Researcher: The target is a tail assembly chaperone from Streptococcus: MQLTINDKTYEVRFGVKFVRAMDEKYRLNSNGVEFGAGLEATAGFLLNQKITTLADYLYYGTITEKPRPSQNDIDDYLDTVEDIEAVFNEVVAELEASNASKLYIAKAKKEILANQA

The starting binder is a nanobody, numbered sequentially along its chain: EVQLVESGGGLVQPGGSLRLSCAASGRTDNIFIMGWFRQAPGKGRELVASIGLLFGSTYYPDSVEGRFTISRDNAKRMVYLQMNSLRAEDTAVYYCAAFRFDPDGGVIEYWGQGTQVTVSS

This is the structural model for those sequences.
């Protein structure tokens, strides 16, 4: 998946480096529980179309780029994009295609469907 | 908002067993881990078991390993703690807890009211 920001094109990749970066941001360390829970904690937010979660997925999905877009660049992109739902759908499709993330997203979809009954 | 209600505590002799239950209600979507904690009088609260809700991964501290088992039933929105070979030092108030991240990185914790477990001859 590609982003174009200020006439620069960035690759969005949901590989192991992305998963590791998400686990570092979403690290539970409370009351003796220590757990890096990036995709476990956030996949449901993404599937429920939480915009700040989309921003994180794009930001950490560009972690391998040089130069890399800033968080502000990602936020501004999302504020101005014509079809935000298409961006959500494309991110979900890329997560489903990646070995590092596809089991997480598949399980999260099942949990959401089970809880909506 | 998430509400957690524990049940199953009581008085038991050393070597006995109890099964605790935790019923979750409200908005339970995006909770990624649940656990059981205990607090004895005059002591801090400590983790005794946790379970990840996507893959069922469990964790136990050494003090309860092999004696306690956490399990869940997602359809019933229940988490259980089976406690076997109970000892006097297991006497405590047991709390169910659930954890969610705020998308901005904060941790949101939900706690039950607690259920008393007393192990006494």
């Amino acid at each position: 998946m590609q982003l174009t920001i200020n006439d620069k094109t960035y690759e969005v990749r949901f590989g192991v480096k992305f998963v590791r970066a998400m686990d570092e941001k979403y690290r539970l360390n409370s009351n003796g529980v220590e757990f890096g829970a990036g995709l476990e904690a956030t996949a449901g937010f993404l599937l429920n179309q939480k915009i700040t979660t989309l921003a994180d997925y794009l930001y950490y999905g560009t972690i391998t780029e040089k130069p890399r877009p800033s968080q502000n660049d990602i936020d501004d992109y999302l504020d101005t994009v014509e079809d935000i739902e298409a961006v959500f759908n494309e991110v979900v499709a890329e997560l489903e295609a990646s070995n590092a993330s596809k089991l997480y997203i598949a399980k999260a979809k099942k949990e959401i469907l089970a809880n909506q009954a | 908002e998430v509400q957690l209600v524990e049940s199953g505590g009581g008085l038991v002799q050393p070597g006995g067993s109890l099964r605790l239950s935790c019923a979750a209600s409200g908005r339970t979507d995006n909770i990624f881990i649940m656990g059981w904690f205990r607090q004895a009088p005059g002591k801090g609260r400590e983790l005794v078991a946790s379970i990840g809700l996507l893959f069922g991964s469990t964790y136990y501290p050494d003090s309860v390993e092999g004696r306690f088992t956490i399990s869940r039933d997602n359809a019933k929105r229940m988490v259980y703690l089976q406690m076997n070979s109970l000892r006097a030092e297991d006497t405590a108030v047991y709390y169910c807890a659930a954890f969610r991240f705020d998308p901005d990185g904060g941790v949101i914790e939900y706690w039950g009211q607690g259920t008393q477990v007393t192990v006494s001859s």

Where is the site?

Modeller: It spans the target's strands and loops from Y26 to A37, a mostly helical stretch from E40 to D56, and helical residues from L103 to N115. The starting nanobody has no reliable pose. All structures and binding outcomes here are computed, not measured.

Researcher: Does G52R, in CDR2, outperform the starting design?

Modeller: Yes, in predicted binding, and it becomes the incumbent. Arginine forms a salt bridge with target E40 and hydrogen-bonds to the backbone of target G36. Glycine has no side chain to do either, so this probably anchors the loop.

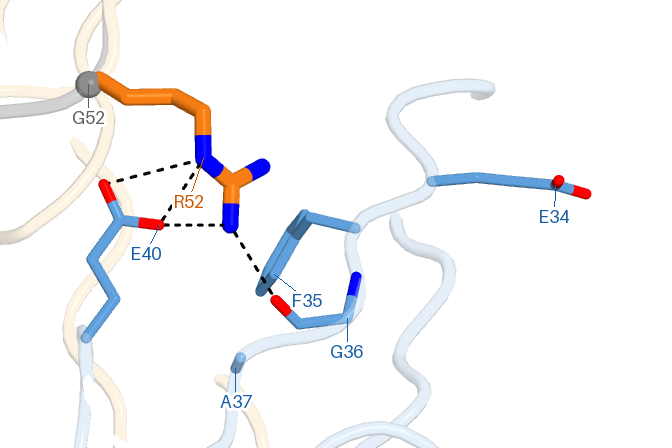
G52R near target G36 and E40, with the old side chain gray, the new one orange and target residues blue. Each close-up shows one of several predicted models, with close polar atoms joined by dashes; some don't hold up in repeat predictions, and the text doesn't count them.

Researcher: Would D29L+R52G+F55L bind less well than the incumbent?

Modeller: Yes, less well by prediction. The new leucine at 29 reaches target I112, but glycine gives up the salt bridge and backbone bond, and position 55 goes from lying against target Y104 and K107 to grazing Y104. The lost arginine is a plausible cause, though not isolated.

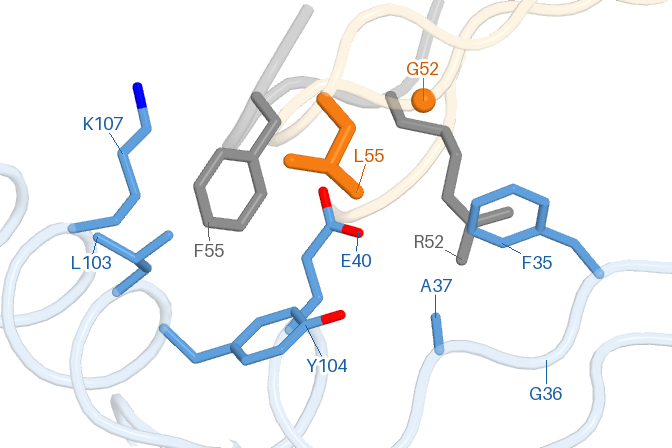
F55L and R52G near target G36, E40, Y104 and K107.

Researcher: What does F101M, in CDR3, do to the strength of the complex?

Modeller: Nothing notable is predicted, so the incumbent stays. Methionine keeps target Y26 and A41 and trades L28 and T42 for F45. A flexible hydrophobic side chain seems an adequate substitute for the ring.

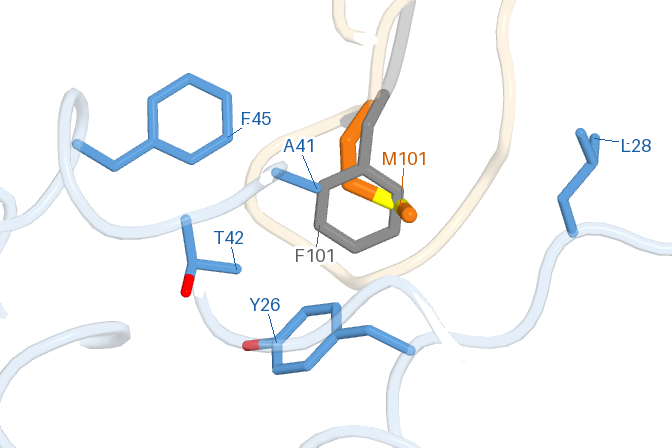
F101M among target Y26, L28, A41, T42 and F45.

Researcher: Does F55N outperform the incumbent?

Modeller: No, it is predicted to underperform badly, with no reliable pose. Phenylalanine rests on target Y104 and K107, and a short polar amide probably covers that ring and lysine stem poorly.

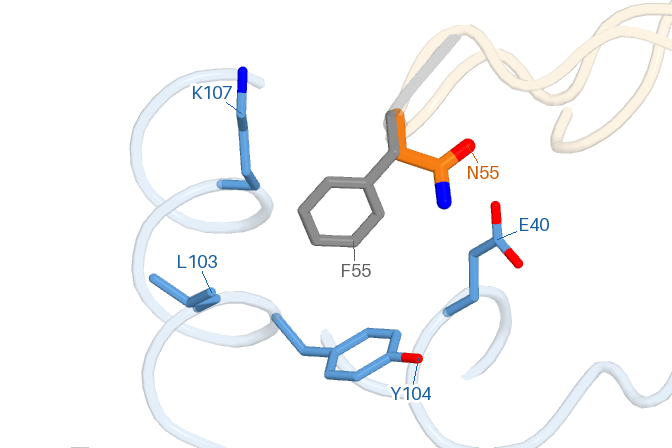
F55N laid onto the earlier design's pose, near target Y104 and K107.

Researcher: Would L54D bind less well?

Modeller: Yes, far less well in the model, and the pose becomes uncertain. Leucine lies against target E40, K107 and E111. Aspartate would remove nonpolar surface and put a negative charge near two glutamates, which likely repel it.

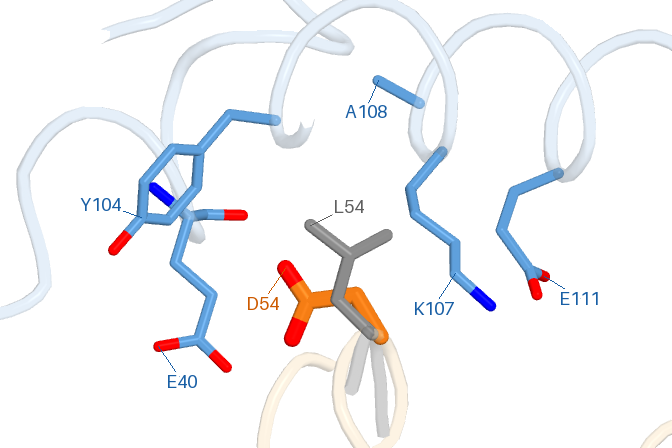
L54D laid onto the earlier design's pose, near target E40, K107 and E111.

Researcher: What does L54S+P103E+D104G do to the complex?

Modeller: It is expected to weaken it. Serine hydrogen-bonds to target E40 but loses leucine's contacts with K107 and E111. The new glutamate forms a salt bridge with target K50, while glycine gives up aspartate's bridge to K50 and bond to T52. The new polar links apparently fail to cover the losses.

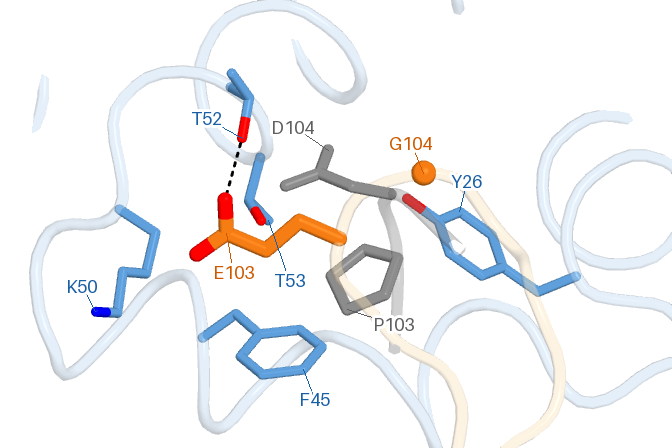
P103E and D104G near target Y26, F45, K50 and T52.

Researcher: Does F55Q outperform the incumbent?

Modeller: No, its predicted binding is worse, with no dependable pose. Glutamine is longer than asparagine, yet also seems a poor replacement for a nonpolar ring against target Y104 and K107.

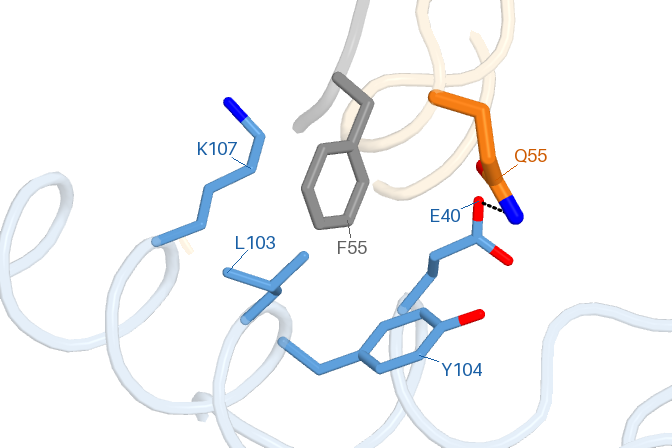
F55Q near target L103, Y104 and K107.

Researcher: Would N30Y, in CDR1, bind less well?

Modeller: No, it is predicted to bind better and becomes the incumbent. Asparagine touches only target F45, whereas tyrosine covers G44 and F45 and hydrogen-bonds to N48. Glycine leaves room on a helix surface, which likely suits a flat ring.

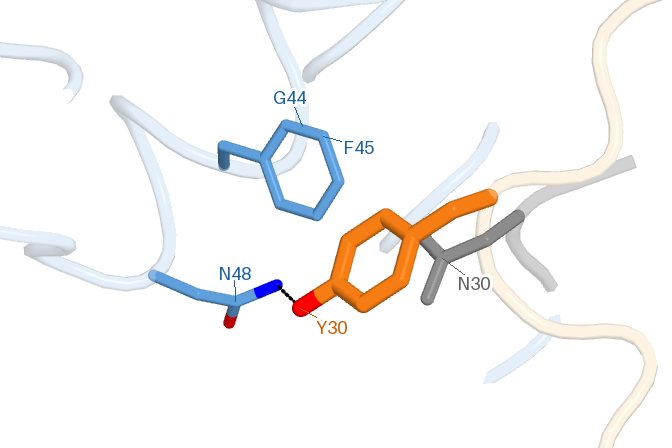
N30Y beside target G44, F45 and N48.

Researcher: What does D29L alone do to the complex?

Modeller: It strengthens the modelled complex and is carried forward. Aspartate has no lasting target contact, while leucine settles against target I112 and N115, probably burying nonpolar surface. Its earlier companion edits may have masked this benefit.

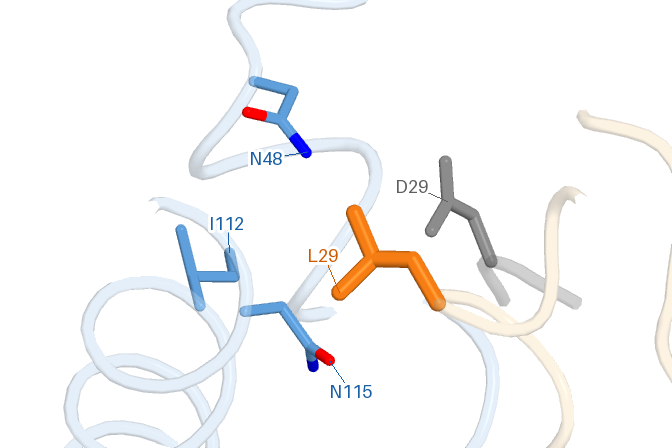
D29L near target I112 and N115.

Researcher: Does Y30M+F32L+F55L outperform the incumbent?

Modeller: No, it falls far behind in predicted binding. Methionine keeps target G44 and F45 but loses the bond to N48. Leucine at 32 keeps target E40 and A41 but drops L28, F35 and A37, and leucine at 55 drops target L103. Three rings go at once, so the blame cannot be assigned.

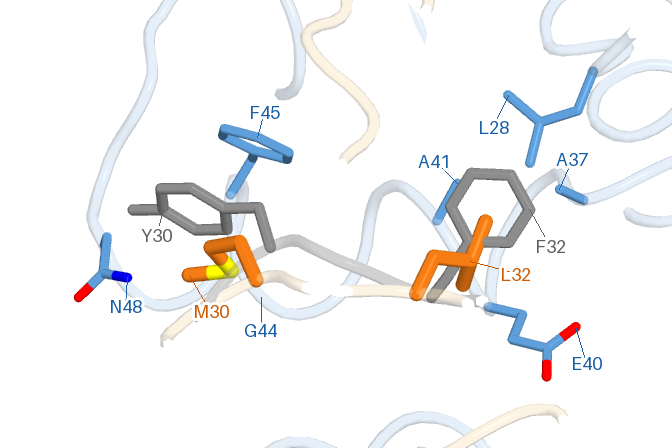
F32L and Y30M near target L28, A37, E40, A41, G44, F45 and N48.

Researcher: Would R52H bind less well?

Modeller: Yes, far less well by prediction, leaving no trustworthy pose. Arginine lies on target F35 and pairs with E40. Histidine is shorter and mostly neutral, so it probably cannot sustain that salt bridge.

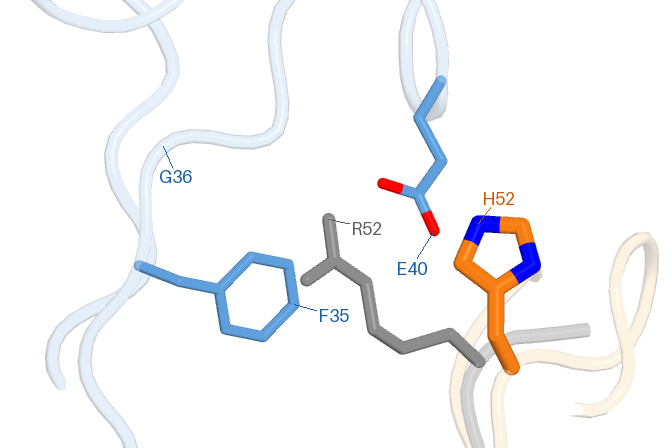
R52H laid onto the earlier design's pose, near target F35, G36 and E40.

Researcher: What does L29A do to the complex?

Modeller: It sharply weakens predicted binding. Alanine loses target I112 and only brushes N115, so being nonpolar seems insufficient without leucine's reach.

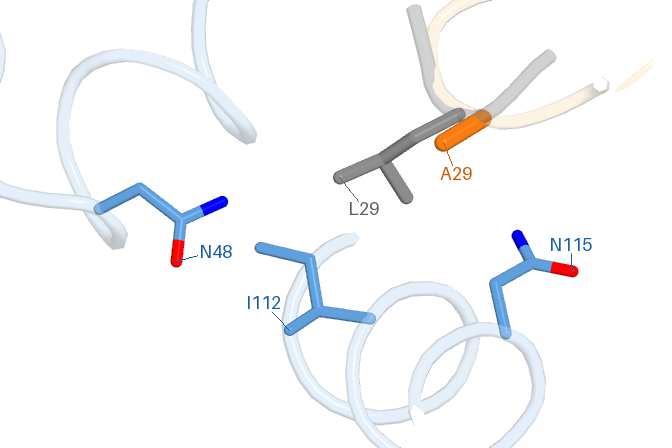
L29A near target I112 and N115.

Researcher: Does F55Y outperform the incumbent?

Modeller: No, it is predicted to do far worse. Tyrosine still contacts target Y104 and K107, and exchanges packing against target L103 for a hydrogen bond to its backbone. That hardly explains so large a drop, although partly burying a hydroxyl may be costly.

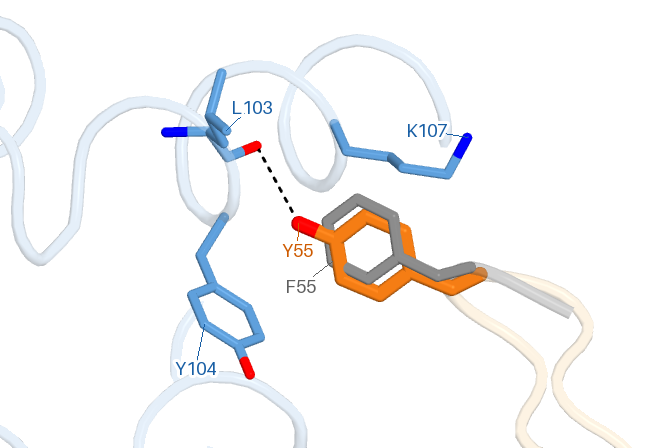
F55Y beside target L103, Y104 and K107.

Researcher: Would L29P bind less well?

Modeller: Yes, much less well in the model. Like alanine, proline loses target I112 and scarcely meets N115. It may also constrain CDR1, where binder F32 loses contact with target E40.

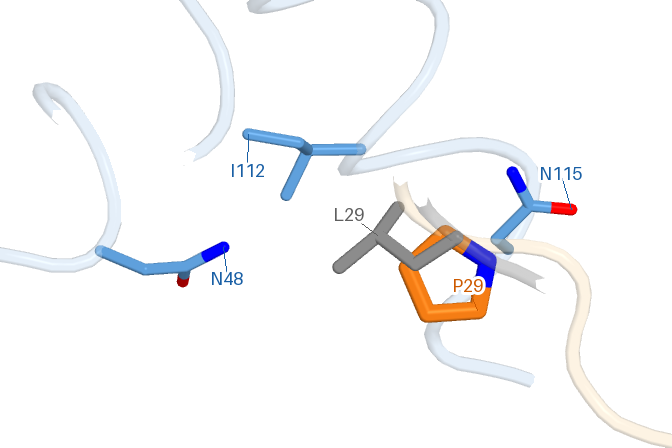
L29P near target I112 and N115.

Researcher: What does F55Y+F101V+G105Q do to the complex?

Modeller: It is expected to weaken it greatly. Tyrosine bonds to the backbone of target N99 and L103 but leaves K107. Valine keeps target A41 and gains E40 while losing Y26, R27 and L28, and glutamine finds no steady partner. F55Y fares badly alone, so the other edits are hard to judge.

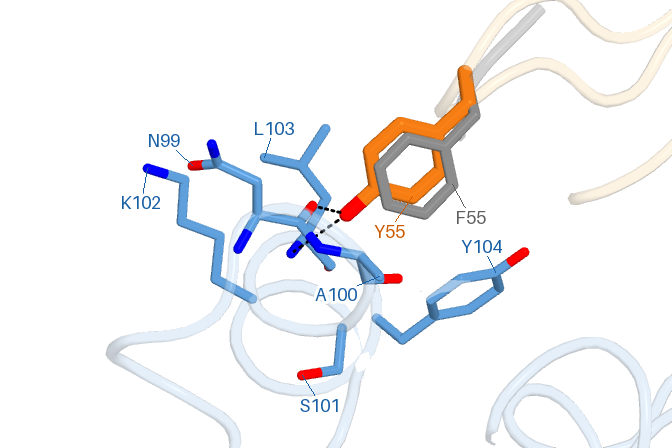
F55Y near target N99, L103 and Y104, with the old binder laid onto the new pose.

Researcher: Does I33G+V107L outperform the incumbent?

Modeller: Yes, in predicted binding, and both edits are kept. Glycine gives up isoleucine's contact with target F35, and leucine rests on target L28 as valine does. The contacts don't explain the gain, and neither edit is tested alone.

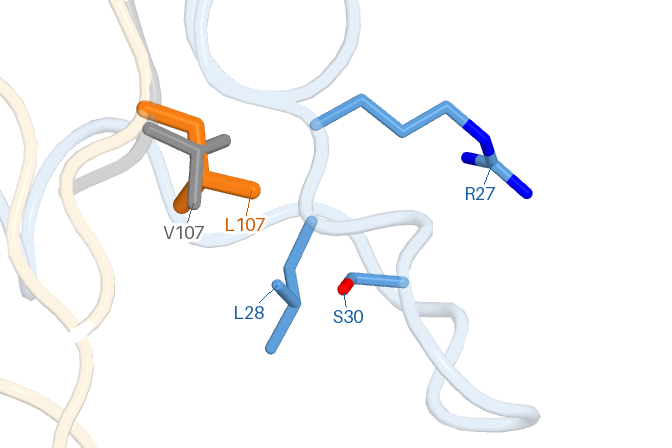
V107L beside target R27, L28 and S30.

Researcher: Would Y30F+E109G bind less well?

Modeller: Yes, the prediction is far poorer. Phenylalanine keeps target G44 but loses F45 and the bond to N48, while glycine loses glutamate's hydrogen bond to target S30. Either loss could matter.

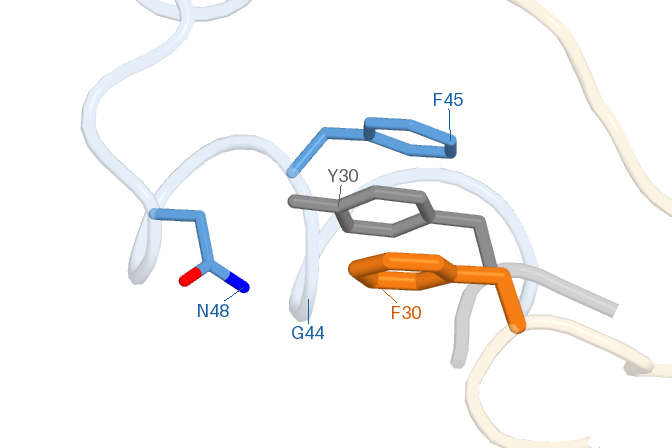
Y30F near target G44, F45 and N48.

Researcher: What does F55L+D102T+G106T do to the complex?

Modeller: It strengthens the modelled complex, making this mutant the incumbent. Leucine keeps target Y104 and K107 but drops L103. Threonine at 102 only skims target Y26 and F45, like the aspartate it replaces, and position 106 has no steady contact before or after. These contacts offer no clear reason for the gain, and no single edit can take credit.

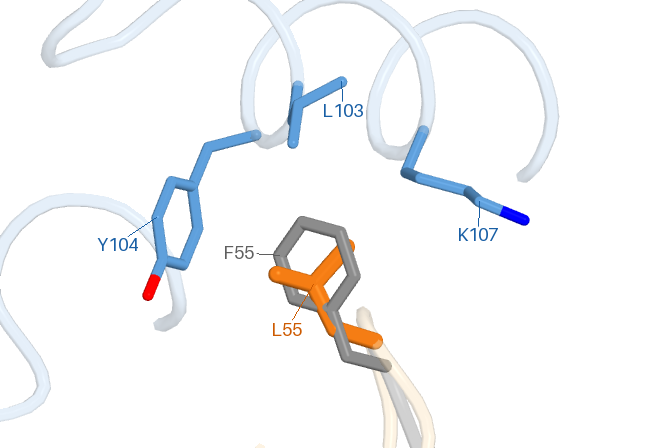
F55L beside target L103, Y104 and K107.

Researcher: Which design is best overall?

Modeller: That one, carrying D29L+N30Y+I33G+G52R+F55L+D102T+G106T+V107L. It has a confident pose and is predicted to bind far better than the start: EVQLVESGGGLVQPGGSLRLSCAASGRTLYIFGMGWFRQAPGKGRELVASIRLLLGSTYYPDSVEGRFTISRDNAKRMVYLQMNSLRAEDTAVYYCAAFRFTPDGTLIEYWGQGTQVTVSS

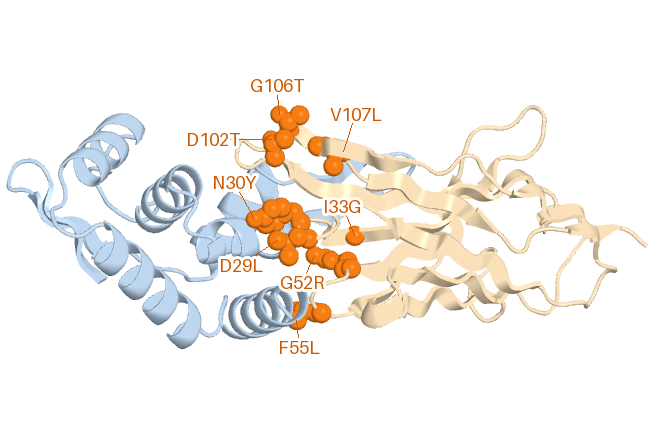
The final complex, with the target pale blue, the binder pale orange and side chains that differ from the start as orange spheres.

Researcher: What does this target want from a binder?

Modeller: The predictions favor broad nonpolar contact with a few well-placed polar links. The clearest preferences are arginine at binder position 52 for target E40 and G36, leucine at 29 to reach target I112, and tyrosine at 30 for target G44, F45 and N48. Positions 54 and 55 favor hydrophobic side chains against the target helix bearing Y104 and K107: leucine at 54, and phenylalanine or, in the final combination, leucine at 55.

Binder F32, F99, F101 and L107 cover the target's patch around Y26, L28, F35 and A41, with methionine tolerated at 101. Binder P103 meets target F45 and K50, and binder E109 bonds to target S30. Framework residues F37, L47 and W111 add contacts with target N31 and V33, though no edit tests them.

The predictions argue against alanine or proline at 29, glycine or histidine at 52, aspartate at 54, and an amide or hydroxyl at 55, even one that gains a hydrogen bond.